The target is the protein TolR from Enterobacteriaceae.

Target sequence: MEVDLPDATESQAVSSNDNPPVIVEVSGIGQYTVVVEKDRLERLPPEQVVAEVSSRFKANPKTVFLIGGAKDVPYDEIIKALNLLHSAGVKSVGLMTQPI

Starting binder sequence: DPPEKLIKALKKIAKKFPNINFEIYVYFRNDDDDDDEYYEIHVFAYGLKYNGDYDKILKSFMKEFDDAKEKYGAKNVEIIIFIYQ

Predicted structure:
Amino acid sequence: MEVDLPDATESQAVSSNDNPPVIVEVSGIGQYTVVVEKDRLERLPPEQVVAEVSSRFKANPKTVFLIGGAKDVPYDEIIKALNLLHSAGVKSVGLMTQPI
Amino acid sequence: DPPEKLIKALKKIAKKFPNINFEIYVYFRNDDDDDDEYYEIHVFAYGLKYNGDYDKILKSFMKEFDDAKEKYGAKNVEIIIFIYQ
């Protein structure tokens, strides 16, 4: 096991200026919302999530993709979203922790 | 100040999954739009195989990290777990 705990401080302003994160919110079974800053694409089916994610990845391969869920969303649905984003070509996906 | 109790808890959780290489980084964050300041902890998980145990193992450490955040999370702390394929 390797644990690396550098005392690093990094301004979010620098990251946000280059490319804001794309957040995929899981709100229910098969229901997704794609959030970029203040813009929301609500209640997308899986195929439209793939299209949106693929488009943004192609436009900027440095884009950070995050998955979040409402507190009532089962972990199985979070994992489905992870697999969906991987199928869209994104190799590294961040899972946001939320109380269940 | 960095959330030291939470960081210790995350290190203990990492030991429960010896086949996974965890890297833990702590960042100080300040949102430009909201002027919020908080610590963001990035946990990178390497070595997780796409096999029959993938979902089970992933659910297991996600719950451990959520529980640690609930128990030891200082205000203004967020944890993001990056799964590297």

All structures and effects described here are computed predictions, and none has been checked by experiment.

## Step 1: L58F + Q85N

Binder Leu58, in the second helix, packs against target Ile79. Binder Gln85, at the chain's end, rests on target His86 and forms a backbone hydrogen bond with Lys91. Replacing both is predicted to weaken binding, so the starting design remains the running best.

Phe58 reaches TolR's Ile79 and Leu95, but Asn85 holds no lasting contact. The binder shifts, and its Met62 and Ile83 lose target Ile78 and Leu82, respectively. Either the bulky ring or the lost terminal anchor could be responsible.

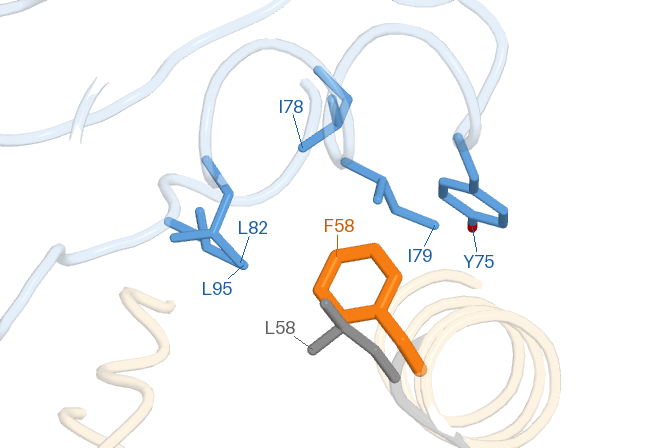
L58F near target Tyr75, Ile78, Ile79, Leu82 and Leu95, with the old side chain gray, the new one orange and target residues blue. Only one of the repeated predictions is pictured each time, with dashes for its possible hydrogen bonds; the text goes by what most predictions agree on, which may be fewer bonds.

## Step 2: D32Y + L58D

Binder Asp32 lies in a loop without steady target contact, while Leu58 touches target Ile79. Predicted affinity falls sharply, and the pair is discarded.

The binder no longer has a reliable placement. A carboxylate beside hydrophobic Ile79 would be costly to strip of water, making Asp58 the likelier cause, although it is not tested alone.

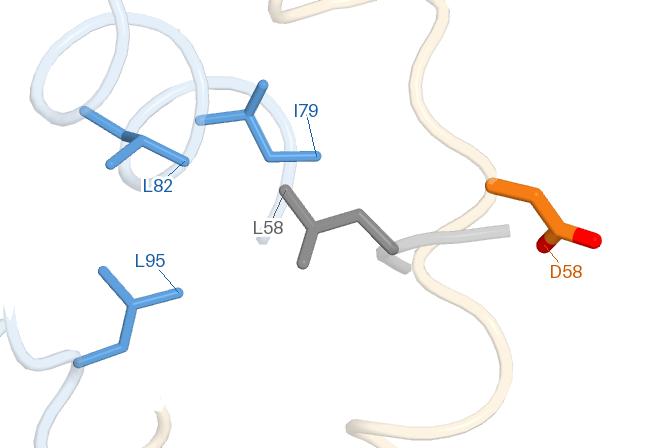
L58D laid onto the earlier pose, near target Ile79, Leu82 and Leu95.

## Step 3: D55W + K69A

Both replacements lie in the binder's second helix, where Asp55 grazes target Ile79 and Asn83, and Lys69 hydrogen-bonds to target Thr97. Predicted affinity is much lower, and the running best stands.

No dependable complex emerges. Tryptophan may crowd the target helix, and alanine cannot supply lysine's side-chain hydrogen bond, but their effects cannot be separated.

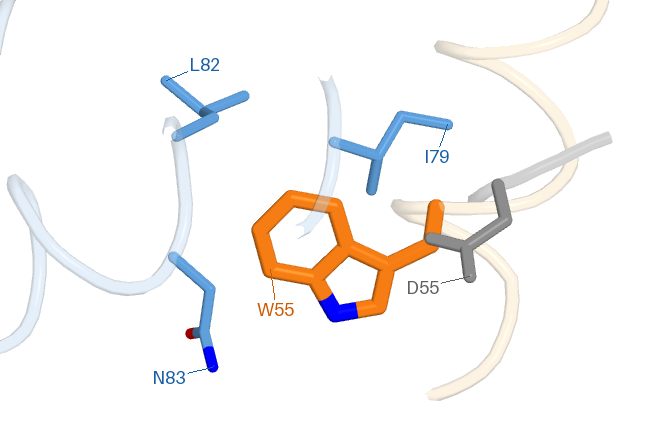
D55W beside target Ile79, Leu82 and Asn83.

## Step 4: Y54L + I79M

Binder Tyr54 lightly brushes Leu82, Asn83 and His86 on the target helix. Binder Ile79, in the third strand, packs on target Thr97 and bonds to it through the backbone. The pair is predicted to weaken binding and is dropped.

Met79 preserves those contacts, but Leu54 makes no steady ones. Elsewhere, binder Tyr27 gains target Ser11, while binder Lys69 loses its bond to Thr97. Leucine may be too short to stand in for tyrosine, or flexible methionine may support the strand less well.

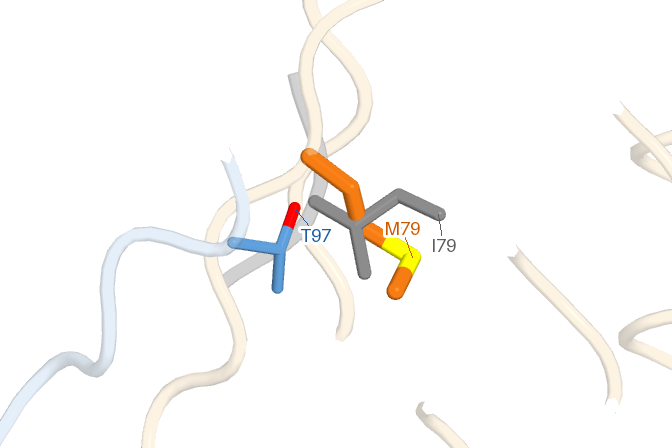
I79M beside target Thr97.

## Step 5: R29H + D31T

Arg29, in the binder's first strand, packs against target Gln12, and nearby Asp31 has no regular partner on TolR. Predicted affinity is essentially unchanged, so neither replacement is kept.

Neither new residue engages the target steadily. The binder shifts, bringing its Tyr27 onto target Gln12 and its Tyr84 onto Lys91, which may offset the lost arginine contact.

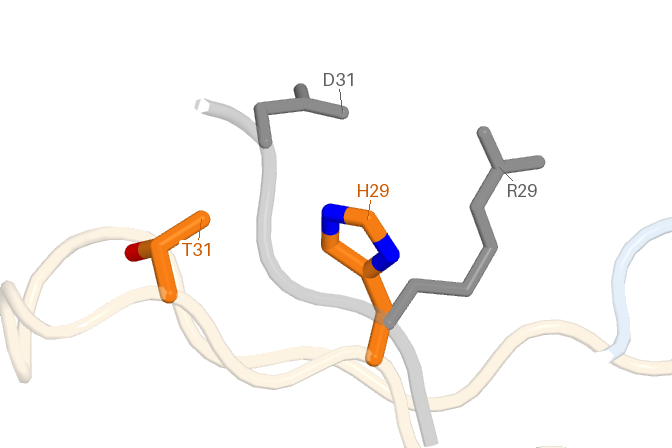
R29H + D31T with the old binder laid onto the new pose, where no target residue is close enough to be drawn.

## Step 6: K11P + D66N

Binder Lys11 sits in the first helix without a stable target contact. Binder Asp66, in the second, packs against target Tyr75 and hydrogen-bonds to it. These replacements are predicted to weaken binding severely and are set aside.

The complex cannot be modelled with confidence. Proline lacks the backbone NH that a helix needs and may disrupt the fold, while neutral asparagine may accept tyrosine's hydrogen bond less strongly. Either could explain the result.

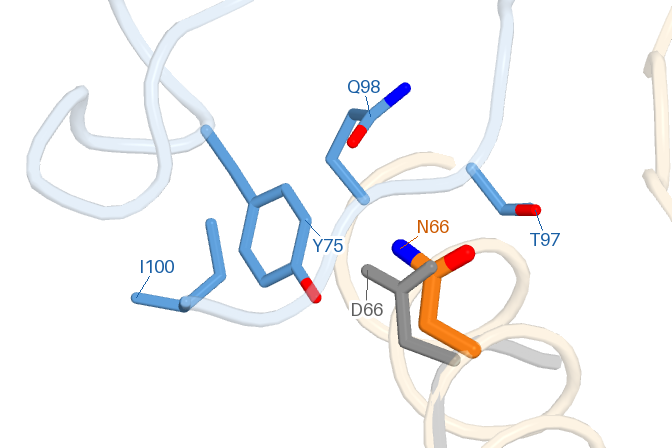
D66N laid onto the earlier pose, near target Tyr75, Thr97, Gln98 and Ile100.

## Step 7: I79L + Y84H

In the binder's third strand, Ile79 pairs with target Thr97 and Tyr84 packs on target Ser92. Predicted affinity rises, and this variant becomes the running best.

Leu79 and His84 keep the same partners. Binder Ile83 gains packing and a backbone hydrogen bond with target His86, though binder Met62 loses Ile78. The strand may sit better, but neither replacement earns sole credit. Methionine also kept the Thr97 contacts in step 4, so those alone do not explain the gain.

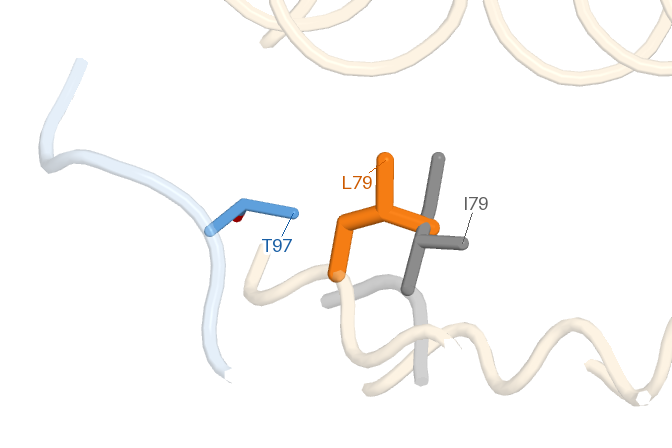
I79L beside target Thr97.

## Step 8: M62F

In the running best, Met62 of the binder's second helix packs on target Leu95. Phenylalanine here is predicted to strengthen binding and is carried forward.

Phe62 touches both Tyr75 and Leu95 of TolR. Binder Asp55 gains a hydrogen bond to target Asn83, while binder Ile83 loses its bond to His86. This lone replacement can take the credit, probably because a broad, rigid ring fills the hydrophobic space between the target's helix and strand.

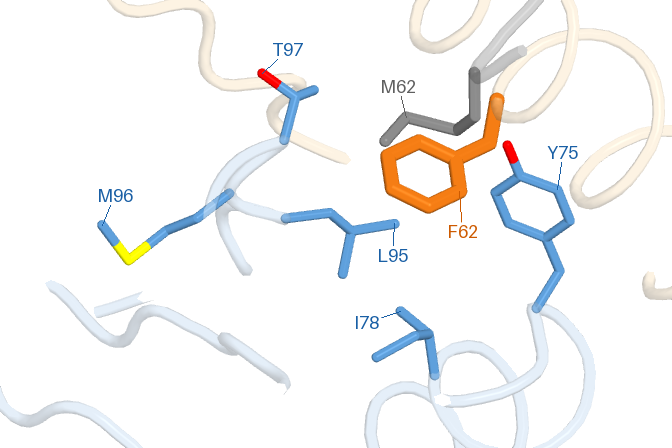
M62F among target Tyr75, Ile78, Leu95, Met96 and Thr97.

## Step 9: E40D + K69Y

Binder Glu40, in the second strand, has no persistent target contact, and binder Lys69 now hydrogen-bonds to target Gln98. Predicted affinity is higher with the pair, and both join the running best.

Asp40 remains unengaged, whereas Tyr69 keeps a bond to Gln98 and packs on Thr97 and Gln98. Binder Val77 adds a backbone bond to Gln98, and binder Ile24 and Ile80 reach target Val3 and Leu66, respectively. Tyrosine is the likelier contributor, offering both a polar group and a packing surface, neither of which alanine provided in step 3.

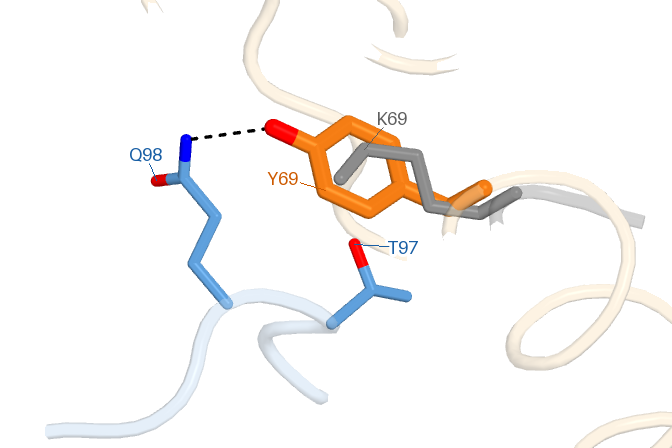
K69Y beside target Thr97 and Gln98.

## Step 10: Y50F

Tyr50, in a binder loop, makes only glancing contact with target Asn83. Removing its hydroxyl leaves predicted affinity about level, and tyrosine stays.

Phe50 skims target His86 instead, and binder Ile24 loses target Val3. The hydroxyl apparently contributes little in this design.

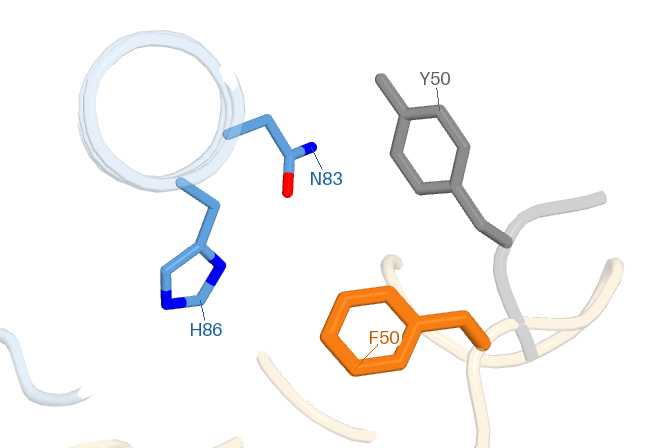
Y50F near target Asn83 and His86.

## Step 11: F82R

Binder Phe82, in the third strand, lies against target Leu66 and Gly94. With arginine, predicted affinity falls steeply, so the running best keeps phenylalanine.

Arg82 only brushes TolR's Ala13, Ser92, Val93 and Gly94, and the Leu66 contact disappears. Glycine has no side chain, leaving a flat patch that a ring can cover. A flexible, charged side chain probably fits this nonpolar surface poorly.

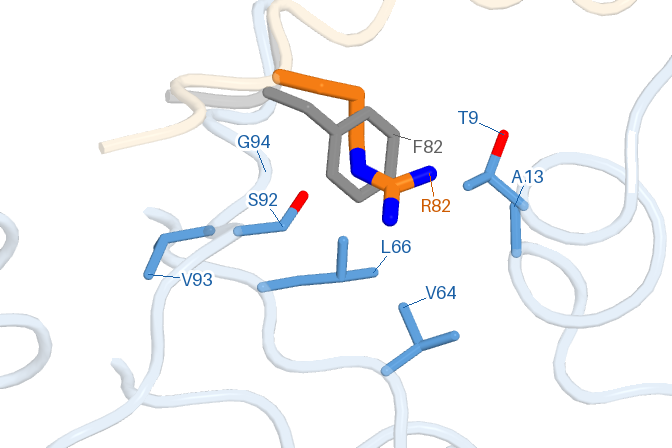
F82R near target Ala13, Leu66, Ser92, Val93 and Gly94.

## Step 12: F28D + I83M

Phe28, in the binder's first strand, has no steady target partner. Binder Ile83 packs on target Leu82, His86 and Leu95, and its backbone pairs with Val93. Predicted affinity is lower after these replacements, which are not retained.

Met83 loses His86 but keeps the rest, and Asp28 stays out of contact. Reduced packing may matter, or aspartate, a poor strand former, may destabilize the binder's own sheet.

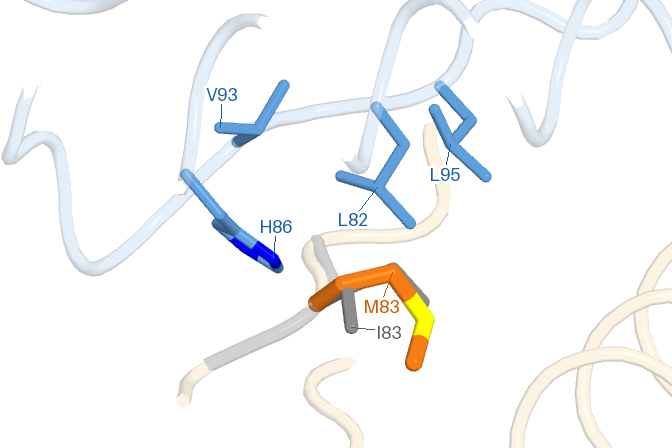
I83M among target Leu82, His86, Val93 and Leu95.

## Step 13: N30R + L58V

Binder Asn30, in the first strand, does not hold a target contact, while Leu58 now packs on target Ile79 and Leu82. The pair is predicted to strengthen binding and becomes the running best.

Arg30 finds no steady partner, and Val58 touches only Ile79. However, binder Tyr54 now packs on target Leu82, and binder Tyr50 bonds to Asn83 and packs on His86, which binder Ile83 releases. A smaller hydrophobic residue may let these neighbors settle closer. That fits the results with phenylalanine and aspartate, although position 58 never changes alone.

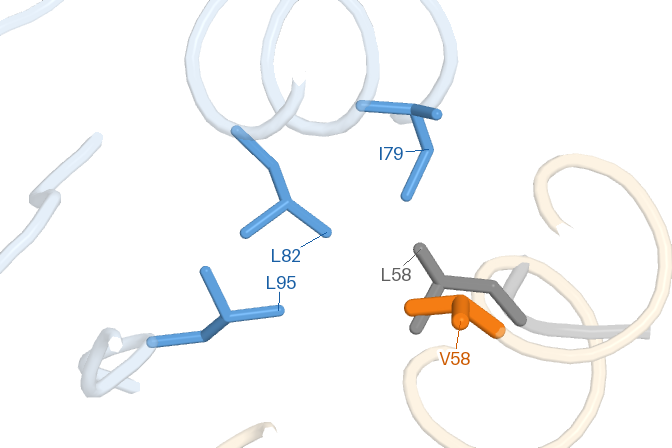
L58V near target Ile79, Leu82 and Leu95.

## Step 14: Y27K + F62L

Binder Tyr27, in the first strand, packs on target Pro6 and Glu10, and binder Phe62 on Tyr75 and Leu95. Predicted affinity falls substantially, and both aromatic residues stay.

Leu62 retains its partners, but Lys27 has no stable contact. Binder Val26 also loses target Leu5, and binder Lys59 stops packing on Asp76. Losing the tyrosine may loosen the hold on TolR's N-terminal segment, while leucine may fill less space than phenylalanine.

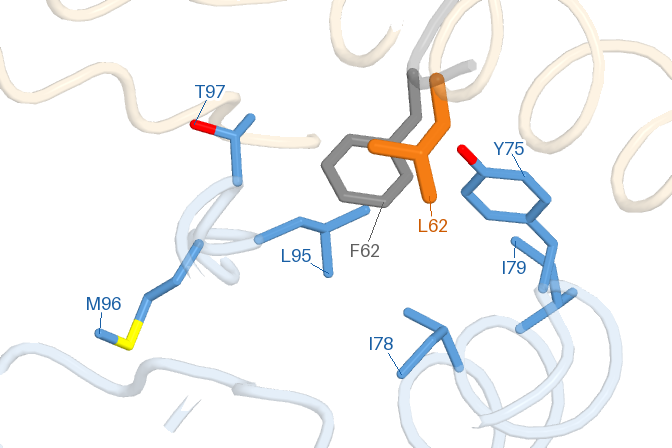
F62L among target Tyr75, Ile78, Ile79 and Leu95.

## Step 15: Q85M

Binder Gln85 packs on target His86 and Lys91, bonding to the former and to the latter's backbone. Methionine makes little difference to predicted affinity and is not adopted.

Met85 keeps the His86 packing and the backbone bond but loses the other contacts, while binder Phe82 gains target Val14. Since the shorter asparagine lost its hold in step 1, reach may matter more here than polarity.

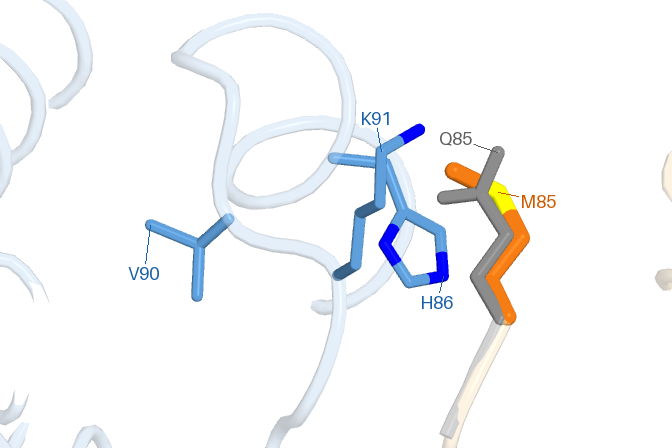
Q85M near target His86, Val90 and Lys91.

## Step 16: A14I

Ala14, in the binder's first helix, touches target Met1. Predicted affinity holds steady with isoleucine, leaving the running best unchanged.

Ile14 packs on the same residue and finds no other. Extra bulk probably gains little against a chain end that is likely to be mobile.

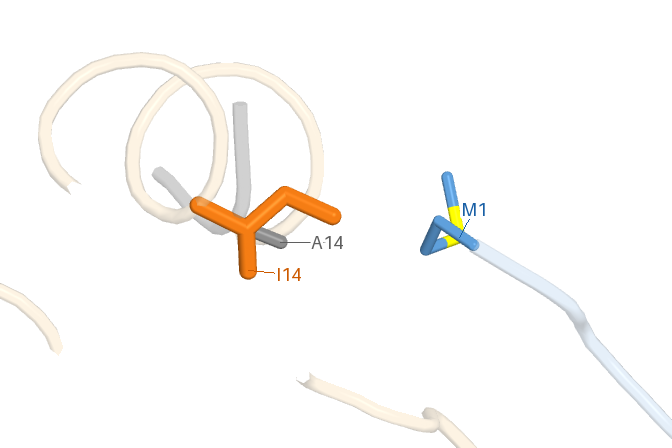
A14I beside target Met1.

## The final design

The best design overall comes from step 13 and carries N30R + E40D + L58V + M62F + K69Y + I79L + Y84H. Its interface is modelled confidently, and its predicted affinity is far higher than the starting design's.

Final binder sequence: DPPEKLIKALKKIAKKFPNINFEIYVYFRRDDDDDDEYYDIHVFAYGLKYNGDYDKIVKSFFKEFDDAYEKYGAKNVELIIFIHQ

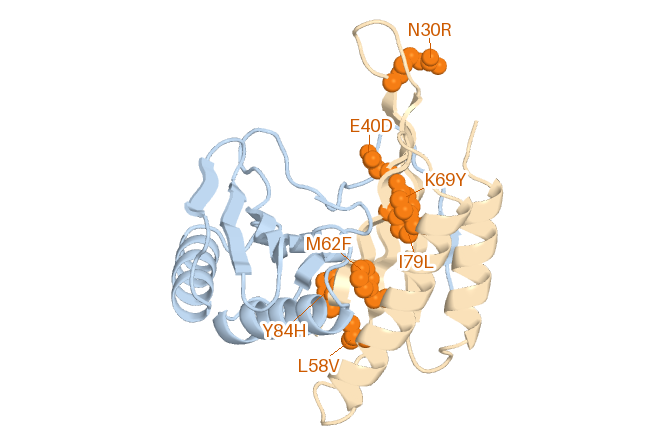
The final complex, with the target pale blue, the binder pale orange and side chains that differ from the start shown as orange spheres.

## What TolR favors

The predictions favor a binder that pairs strands with TolR. The backbones of binder positions 79, 81, 83 and 85 bond along target Lys91 to Thr97, while positions 24 and 26 engage target Glu2 and Asp4. Along the third strand, the preferred design has leucine at 79, isoleucine at 83, histidine at 84 and a long side chain at 85. The clearest requirement is a nonpolar surface at 82, supplied by phenylalanine, over target Leu66 and Gly94.

On the binder's second helix, the predictions favor a small hydrophobic residue at 58 against target Ile79, an aromatic ring at 62 against Tyr75 and Leu95, and tyrosine at 69 against Thr97 and Gln98. Binder Asp55, Lys59 and Asp66 provide polar partners for target Asn83, Asp76 and Tyr75, respectively, with Lys59 forming a salt bridge. Binder Tyr27 and Tyr54 add packing at the edges.

The predictions argue most directly against arginine at binder position 82. Paired replacements also suggest avoiding charge at 27, 28 or 58, large rings at 55 or 58, and proline within the first helix.